Interviewer: The target is a Holliday junction resolvase from Myrnavirus: MANPNGRKGSSFERLEADYFKENWPDAAAEFIDRQVKVGSRDVGDLANVRLGKHKIAVELKNVRGMNLAGWVKEAQEEAQNLDAIAGIVVHKRVKHGKPGEQYLTMTVDDLINIIHAARSTQ

The starting design is an 88-residue minibinder: NAEITQLSDDLVLIRFSNGIIVQIKKRKDSDELAVLVDFEGEPFVFRTEESIIKLFKILQKYPNSNDPESRKEILKKIKEVYEEEEKQ

Co-folded model of the target and the binder:
């Protein structure tokens, strides 16, 4: 929580959570919300992003400067803690406020795992 | 025998001693509830009052579910409620 852009990150997190809730293609999408800290392990910034039984850890970044390697590593650790099939990073663009226009960074394996899960849940 | 965690202003997580996890939320602009149940690797979503009441009666009736046969019975009952709601 020692984020120098905490107020901006909090607003960004609400916008992304609402956008996922309204647009995510899963029966439980309406349960998507900002992750509240439960326990000691980090599991990402959004709760209930899933495709059927397959969970996805989502890390949200609204900071100056890029640290893709560090962010992806963090998301991968969160995915492990969540027993998720993928860990993804959604990062805020300068001068772009729309939640669907933000950039997303993940590994190739993350993408492939998500596609497999989506196809298996029909 | 349940642990309750507030996940957001309108979303509560309940972890039962038998390992069943239930999330309850108030639906947008409504007094209606929606419930998500995670059990035995399967998620179920319920949106009717009738189904939600039946679900909680199942959870209350089977507090001890450590043996495989009890867990199968609980899952079967949950699936029956889910299928009934889908037909409506």
């Amino acid at each position: 929580m020692a984020n120098p852009n905490g107020r901006k990150g909090s607003s960004f997190e609400r916008l992304e959570a609402d956008y996922f809730k309204e647009n995510w293609p899963d029966a439980a999408a309406e349960f998507i919300d900002r992750q509240v800290k439960v326990g000691s392990r980090d599991v990402g910034d959004l709760a209930n992003v899933r495709l059927g039984k397959h969970k996805i850890a989502v890390e949200l970044k609204n900071v100056r400067g890029m640290n893709l390697a560090g962010w992806v590593k963090e998301a991968q650790e969160e995915a492990q803690n969540l027993d998720a099939i993928a860990g993804i990073v959604v990062h805020k663009r300068v001068k772009h406020g729309k939640p669907g226009e933000q950039y997303l960074t993940m590994t190739v394996d993350d993408l492939i795992n998500i596609i497999h899960a989506a196809r298996s849940t029909q | 025998n349940a642990e309750i965690t507030q996940l957001s202003d309108d979303l509560v997580l309940i972890r039962f001693s038998n390992g069943i996890i239930v999330q309850i939320k108030k639906r947008k602009d409504s007094d209606e509830l929606a419930v998500l149940v995670d059990f035995e690797g399967e998620p179920f979503v319920f949106r009717t009052e009738e189904s939600i009441i039946k679900l909680f009666k199942i959870l209350q009736k089977y507090p001890n579910s450590n043996d495989p046969e009890s867990r199968k019975e609980i899952l079967k009952k949950i699936k029956e409620v889910y299928e009934e709601e889908e037909k409506q």

Where do they meet?

Designer: The binder's strands cover target A27, A28, E30, F31 and D33, and reach N48, R50, G52 and K53. All structures and outcomes here are computed predictions, judged at the interface, rather than measurements. Each design is compared with the best so far, the reference.

Interviewer: What does A34K do? Binder A34, on strand 4, rests against target F31.

Designer: Predicted affinity decreases. The lysine forms a salt bridge with target E30, but binder R27 loses its own, and binder K25 loses a backbone hydrogen bond there. The newcomer probably competes for an acid already served.

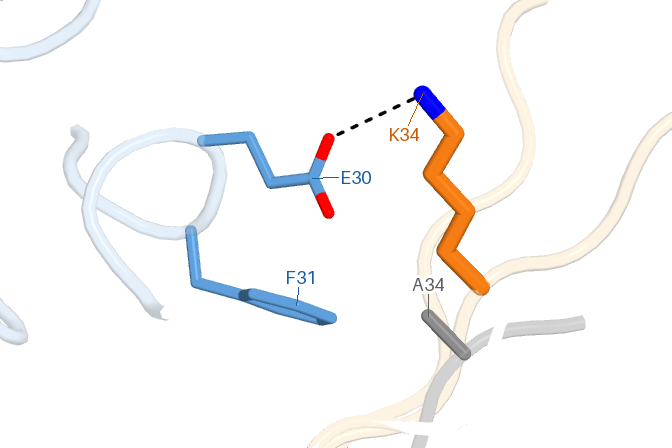
A34K near target E30 and F31, with the old side chain gray, the new one orange and target residues blue. Here and below, any dashes link polar atoms that lie close in one sampled model; the discussion ignores those that don't recur across predictions.

Interviewer: And D38E? This strand 4 aspartate pairs with target R50.

Designer: The calculation favors it, and it becomes the reference. Glutamate bridges both target R50 and K55, presumably through its longer reach, while binder V45 gains contact with target A27.

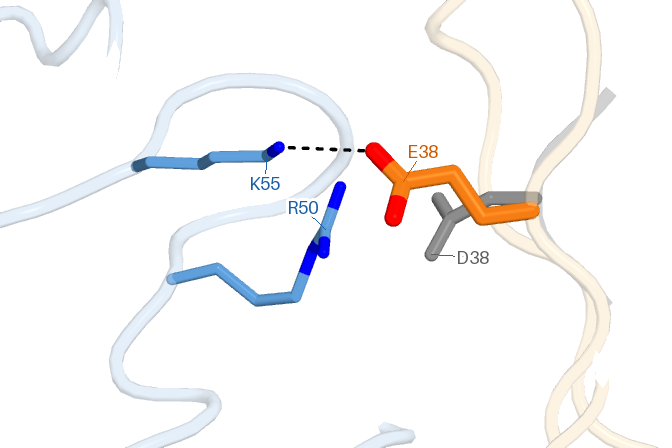
D38E with target R50 and K55.

Interviewer: What about L36D, where the strand 4 leucine lies against target A28 and F31?

Designer: It is strongly disfavored, with no reliable placement of the binder. Burying a charge against that nonpolar patch is probably costly.

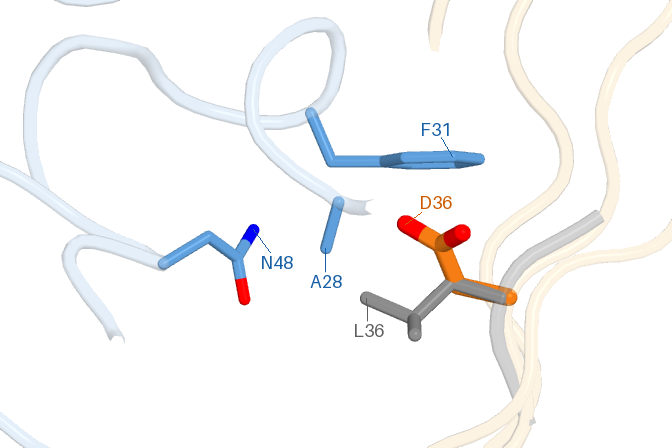
L36D laid onto the earlier pose, with target A28, F31 and N48.

Interviewer: Suppose A34K, at the alanine beside target F31, is made with E38 present?

Designer: Predicted affinity falls again. The lysine still takes target E30 from binder R27, supporting the idea of competition.

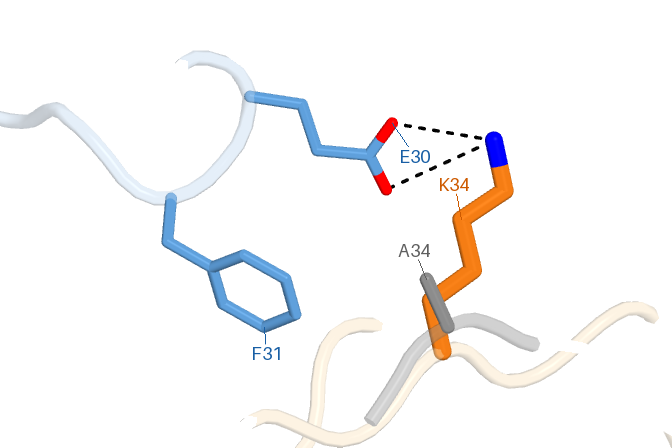
A34K with target E30 and F31.

Interviewer: How does R27Y/E38Y/R47W fare? Both arginines pair with target E30, and the glutamate with target R50 and K55.

Designer: Predicted affinity drops sharply, and the complex becomes uncertain. Replacing those salt bridges with bulky rings may explain it, though no edit is isolated.

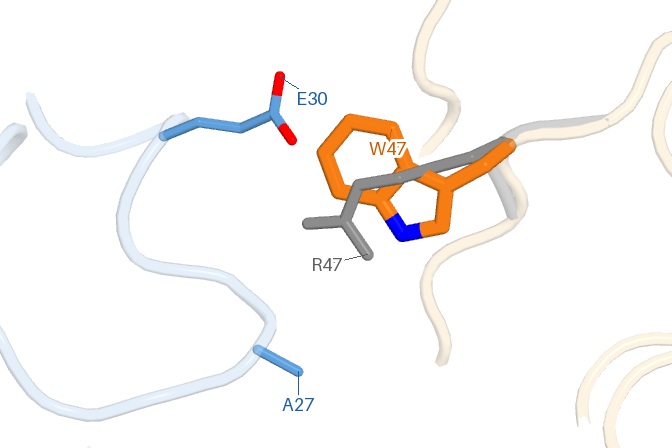
R47W laid onto the earlier pose, with target A27 and E30.

Interviewer: Take I21T/Q23N/P43V/Y82F. Binder Q23 touches target F31 and hydrogen-bonds to N48, while binder P43 meets target R50, G52 and K53. The others have no steady contact.

Designer: Predicted affinity is about unchanged, so the reference stays. Asparagine keeps the glutamine's contacts, and valine loses target G52. Binder L13 and R15 gain target V38, while binder V45 leaves target A27, so gains and losses may cancel.

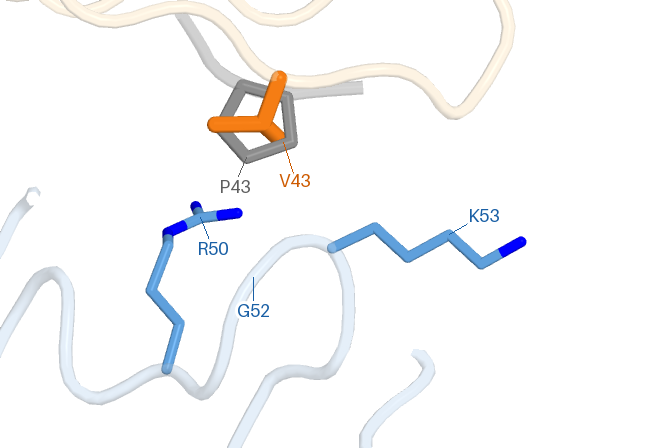
P43V with target R50, G52 and K53.

Interviewer: And L7Y/Q23N/K26Y/D31G? Binder L7, on strand 1, touches target V36, and binder Q23 meets target F31 and N48. The other two lack steady contacts.

Designer: Predicted affinity increases, making this the reference. Y7 spreads over target Q35, V36 and A47 and hydrogen-bonds to Q35. Binder N23 keeps the old contacts, and binder L11 gains target D33. The tyrosine's broader surface is a plausible cause, but the four edits share the credit.

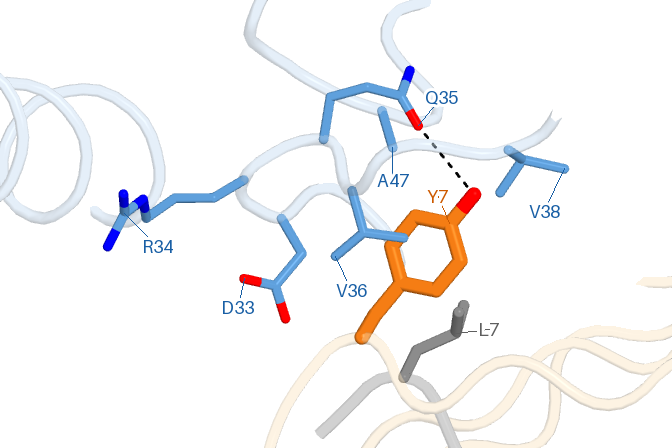
L7Y with target D33, R34, Q35, V36, V38 and A47.

Interviewer: What of R47T? This loop arginine pairs with target E30 and hydrogen-bonds to the target A27 backbone.

Designer: The calculation is essentially indifferent, and R47 stays. Threonine makes no steady contact, so those bonds appear dispensable, perhaps because binder R27 also serves target E30.

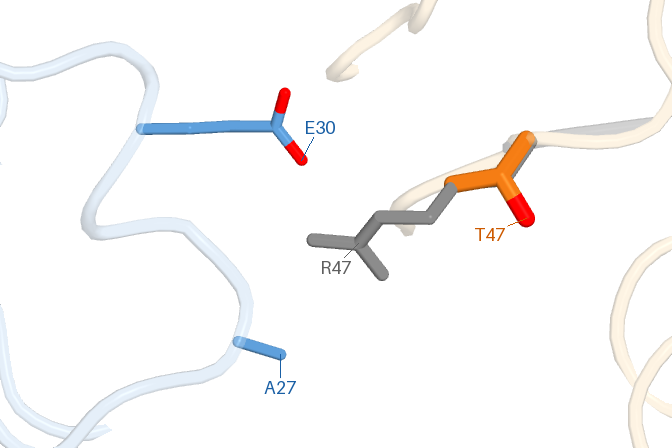
R47T with target A27 and E30.

Interviewer: Consider S8L/V35M/R47Y. Binder S8 hydrogen-bonds to target D33, binder V35 grazes target F31, and binder R47 holds target A27 and E30.

Designer: The calculation strongly disfavors it. Leucine lies against target D33 and R34 without the hydrogen bond, methionine still only grazes, and the new tyrosine hydrogen-bonds to target E30. Despite new contacts elsewhere, binder Y7 loses target V36, A47 and its bond to Q35. Since R47 seems dispensable, a disturbed strand 1 is a reasonable suspect.

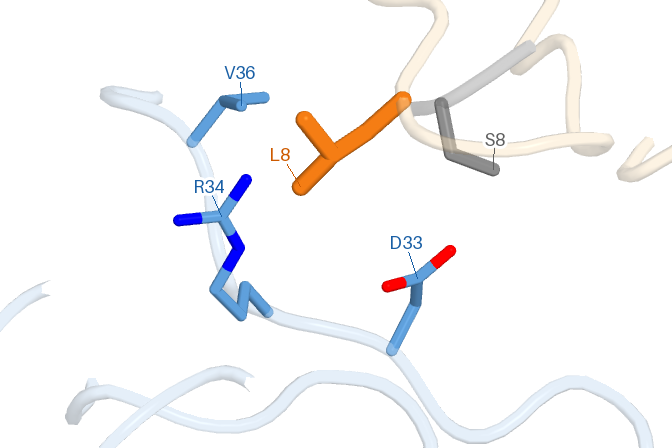
S8L with target D33, R34 and V36.

Interviewer: What happens with D10N/L11M/R27K/V35T? Binder D10 sits near the like-charged target D33. The leucine touches target F31 and D33, the arginine pairs with target E30, and the valine skims target F31.

Designer: Predicted affinity decreases. The like-charge pairing disappears and the other replacements keep their partners, but binder S8 and N23 lose their hydrogen bonds, and binder K25 its packing against target E30. Conservative swaps may together shift the fit.

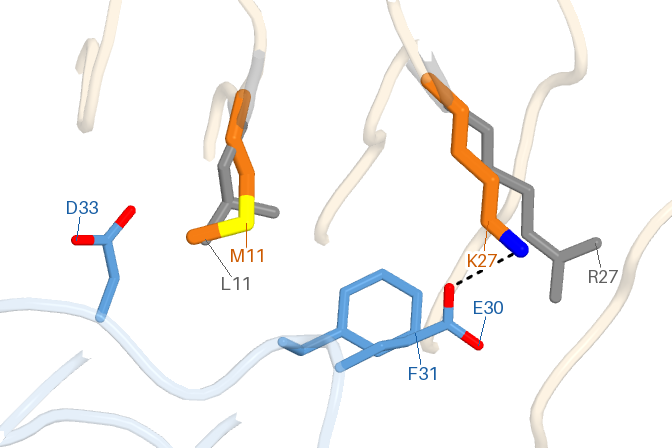
L11M and R27K with target E30, F31 and D33.

Interviewer: And R15E/A34V/L36Y? Binder R15 brushes target V38, and binder A34 brushes target E30 and F31. The leucine covers target A28 and F31.

Designer: Predicted affinity falls steeply, and no dependable arrangement emerges. Larger side chains may crowd target F31, although the charge reversal could also contribute.

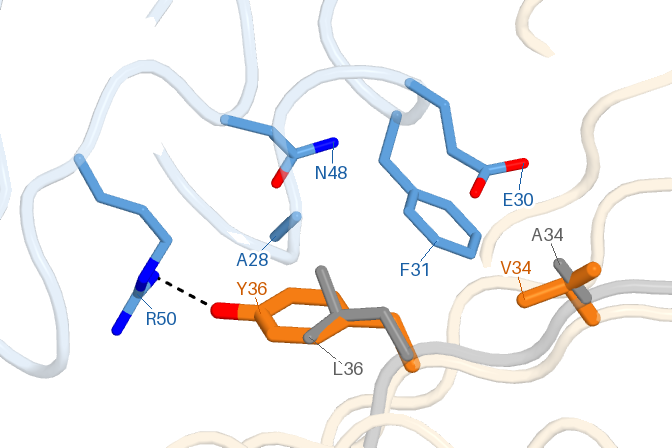
L36Y and A34V with target A28, E30, F31, N48 and R50.

Interviewer: How about Q60K, on helix 1, where the glutamine has no steady target contact?

Designer: Predicted affinity holds level, and the edit is not kept. Lysine makes no steady contact either, as suits a position away from the interface.

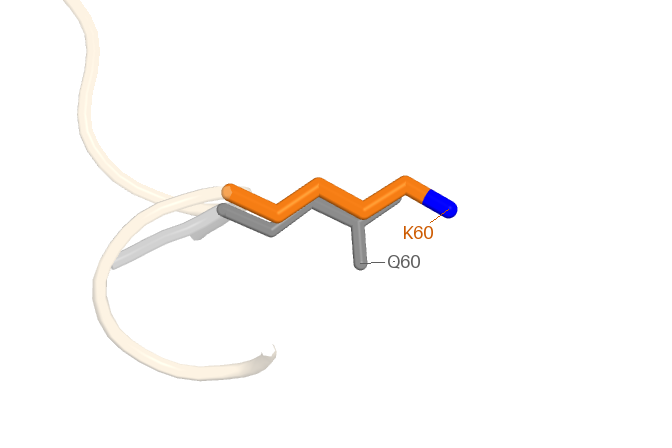
Q60K, with no target residue close enough to be drawn.

Interviewer: Then L13A/P43A/K87A? Only the proline has steady contacts, with target R50, G52 and K53.

Designer: This design is favored by the calculation and becomes the reference. A43 only skims that loop, and the other alanines make no steady contact. Binder Y7 gains target D33 and binder R15 gains target V38, but the hydrogen bonds to target Q35 and N48 go. The contacts don't clearly explain the improvement.

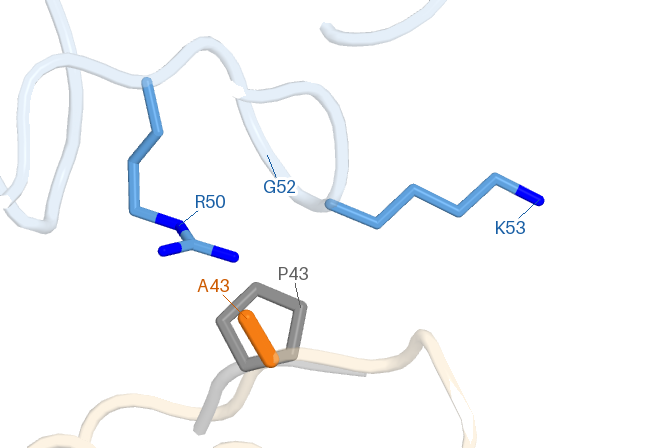
P43A with target R50, G52 and K53.

Interviewer: What does L11A do? This strand 2 leucine sits against target F31 and D33.

Designer: It brings a large decrease in predicted affinity. Alanine holds neither partner, binder S8 loses its bond to target D33, and binder Y7 leaves target A47. The leucine's bulk probably both covers target F31 and positions strand 1.

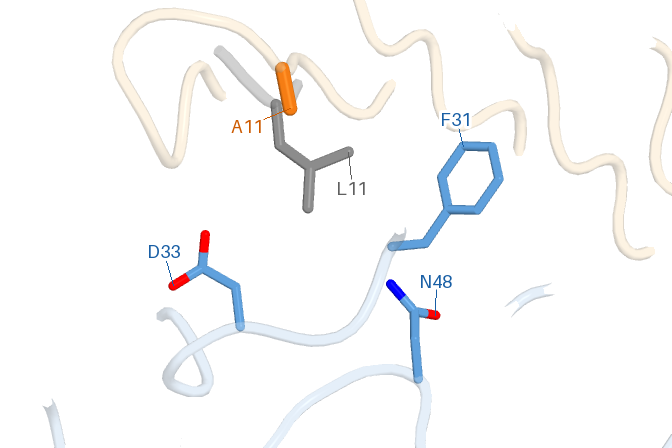
L11A with target F31, D33 and N48.

Interviewer: And R27H/V35T/L36I? The arginine pairs with target E30, the valine grazes target F31, and the leucine covers target A28 and F31.

Designer: It is heavily disfavored. Histidine offers target E30 a hydrogen bond in place of the salt bridge. Threonine and isoleucine keep their partners, yet binder L11, R15 and V45 lose target D33, V38 and F31, respectively. Weaker charge pairing or isoleucine's different branching could be responsible.

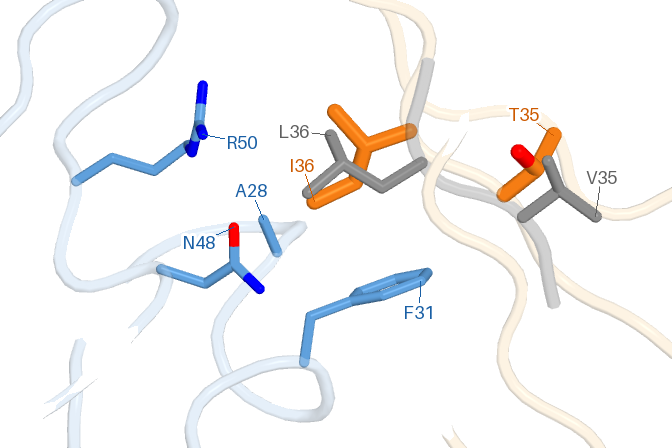
L36I and V35T with target A28, F31, N48 and R50.

Interviewer: What about Q6M/L11F/A43E/V45A? Binder Q6 brushes target V36, and binder A43 the target loop around G52. The leucine meets target F31 and D33, and the valine target A27, A28 and F31.

Designer: Predicted affinity is far lower, and the binder's position is unresolved. Enlarging one neighbor of target F31 while shrinking another may spoil the fit, but the edits can't be separated.

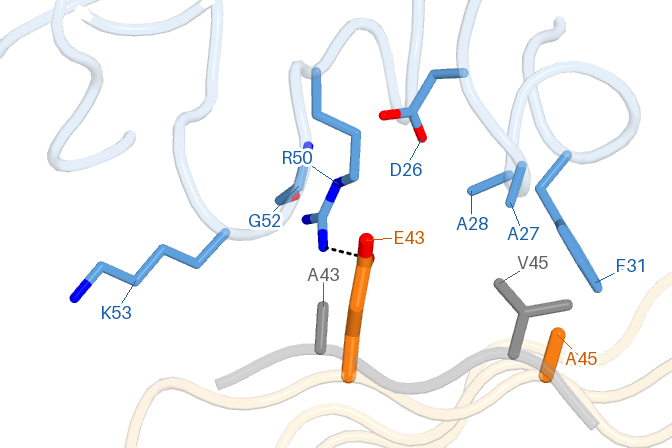
A43E and V45A with target D26, A27, A28, F31, R50, G52 and K53.

Interviewer: And S8I/L11F/L36I? The serine hydrogen-bonds to target D33, and both leucines flank target F31.

Designer: The calculation disfavors it by a wide margin, yielding no trustworthy complex. Every replacement is hydrophobic, which suggests that shape, or the serine's hydroxyl, matters beyond greasiness.

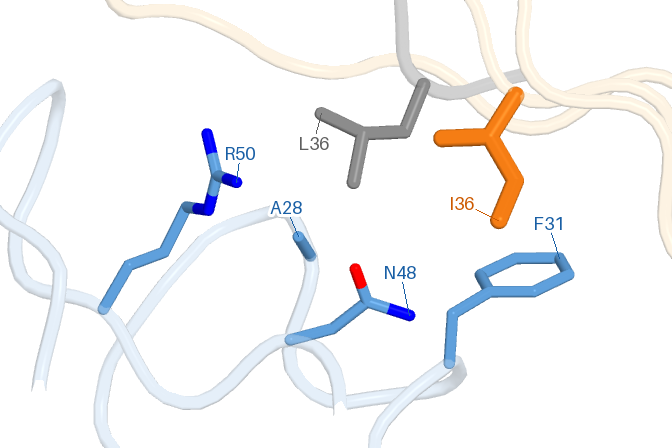
L36I with target A28, F31, N48 and R50.

Interviewer: Which design is best overall?

Designer: The one carrying L7Y/L13A/Q23N/K26Y/D31G/D38E/P43A/K87A, with a confidently modelled interface and far higher predicted affinity than the start: NAEITQYSDDLVAIRFSNGIIVNIKYRKDSGELAVLVEFEGEAFVFRTEESIIKLFKILQKYPNSNDPESRKEILKKIKEVYEEEEAQ

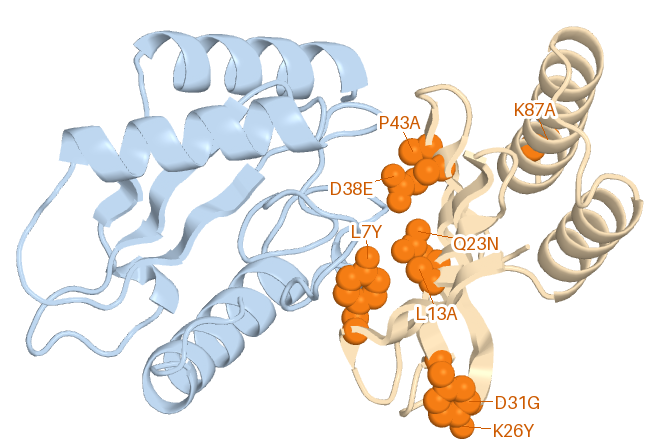
The final complex, with the target pale blue, the binder pale orange and side chains that differ from the start as orange spheres.

Interviewer: So what does this target want from a binder?

Designer: The predictions favor a close nonpolar fit around target F31 and A28: leucines at binder positions 11 and 36, with small A34 and V45 alongside. Around that, they favor binder E38 reaching target R50 and K55, and binder K25 and R27 meeting target E30, while binder R47 seems optional. Binder Y7 over target V36 and A47, and binder S8 bonding to target D33, also belong to the best design, though neither edit position is tested alone.

They argue against shrinking binder L11, charging binder L36, or adding a lysine at binder position 34 to compete for target E30. Even hydrophobic swaps at the two leucines appear only in disfavored designs, though always alongside other edits.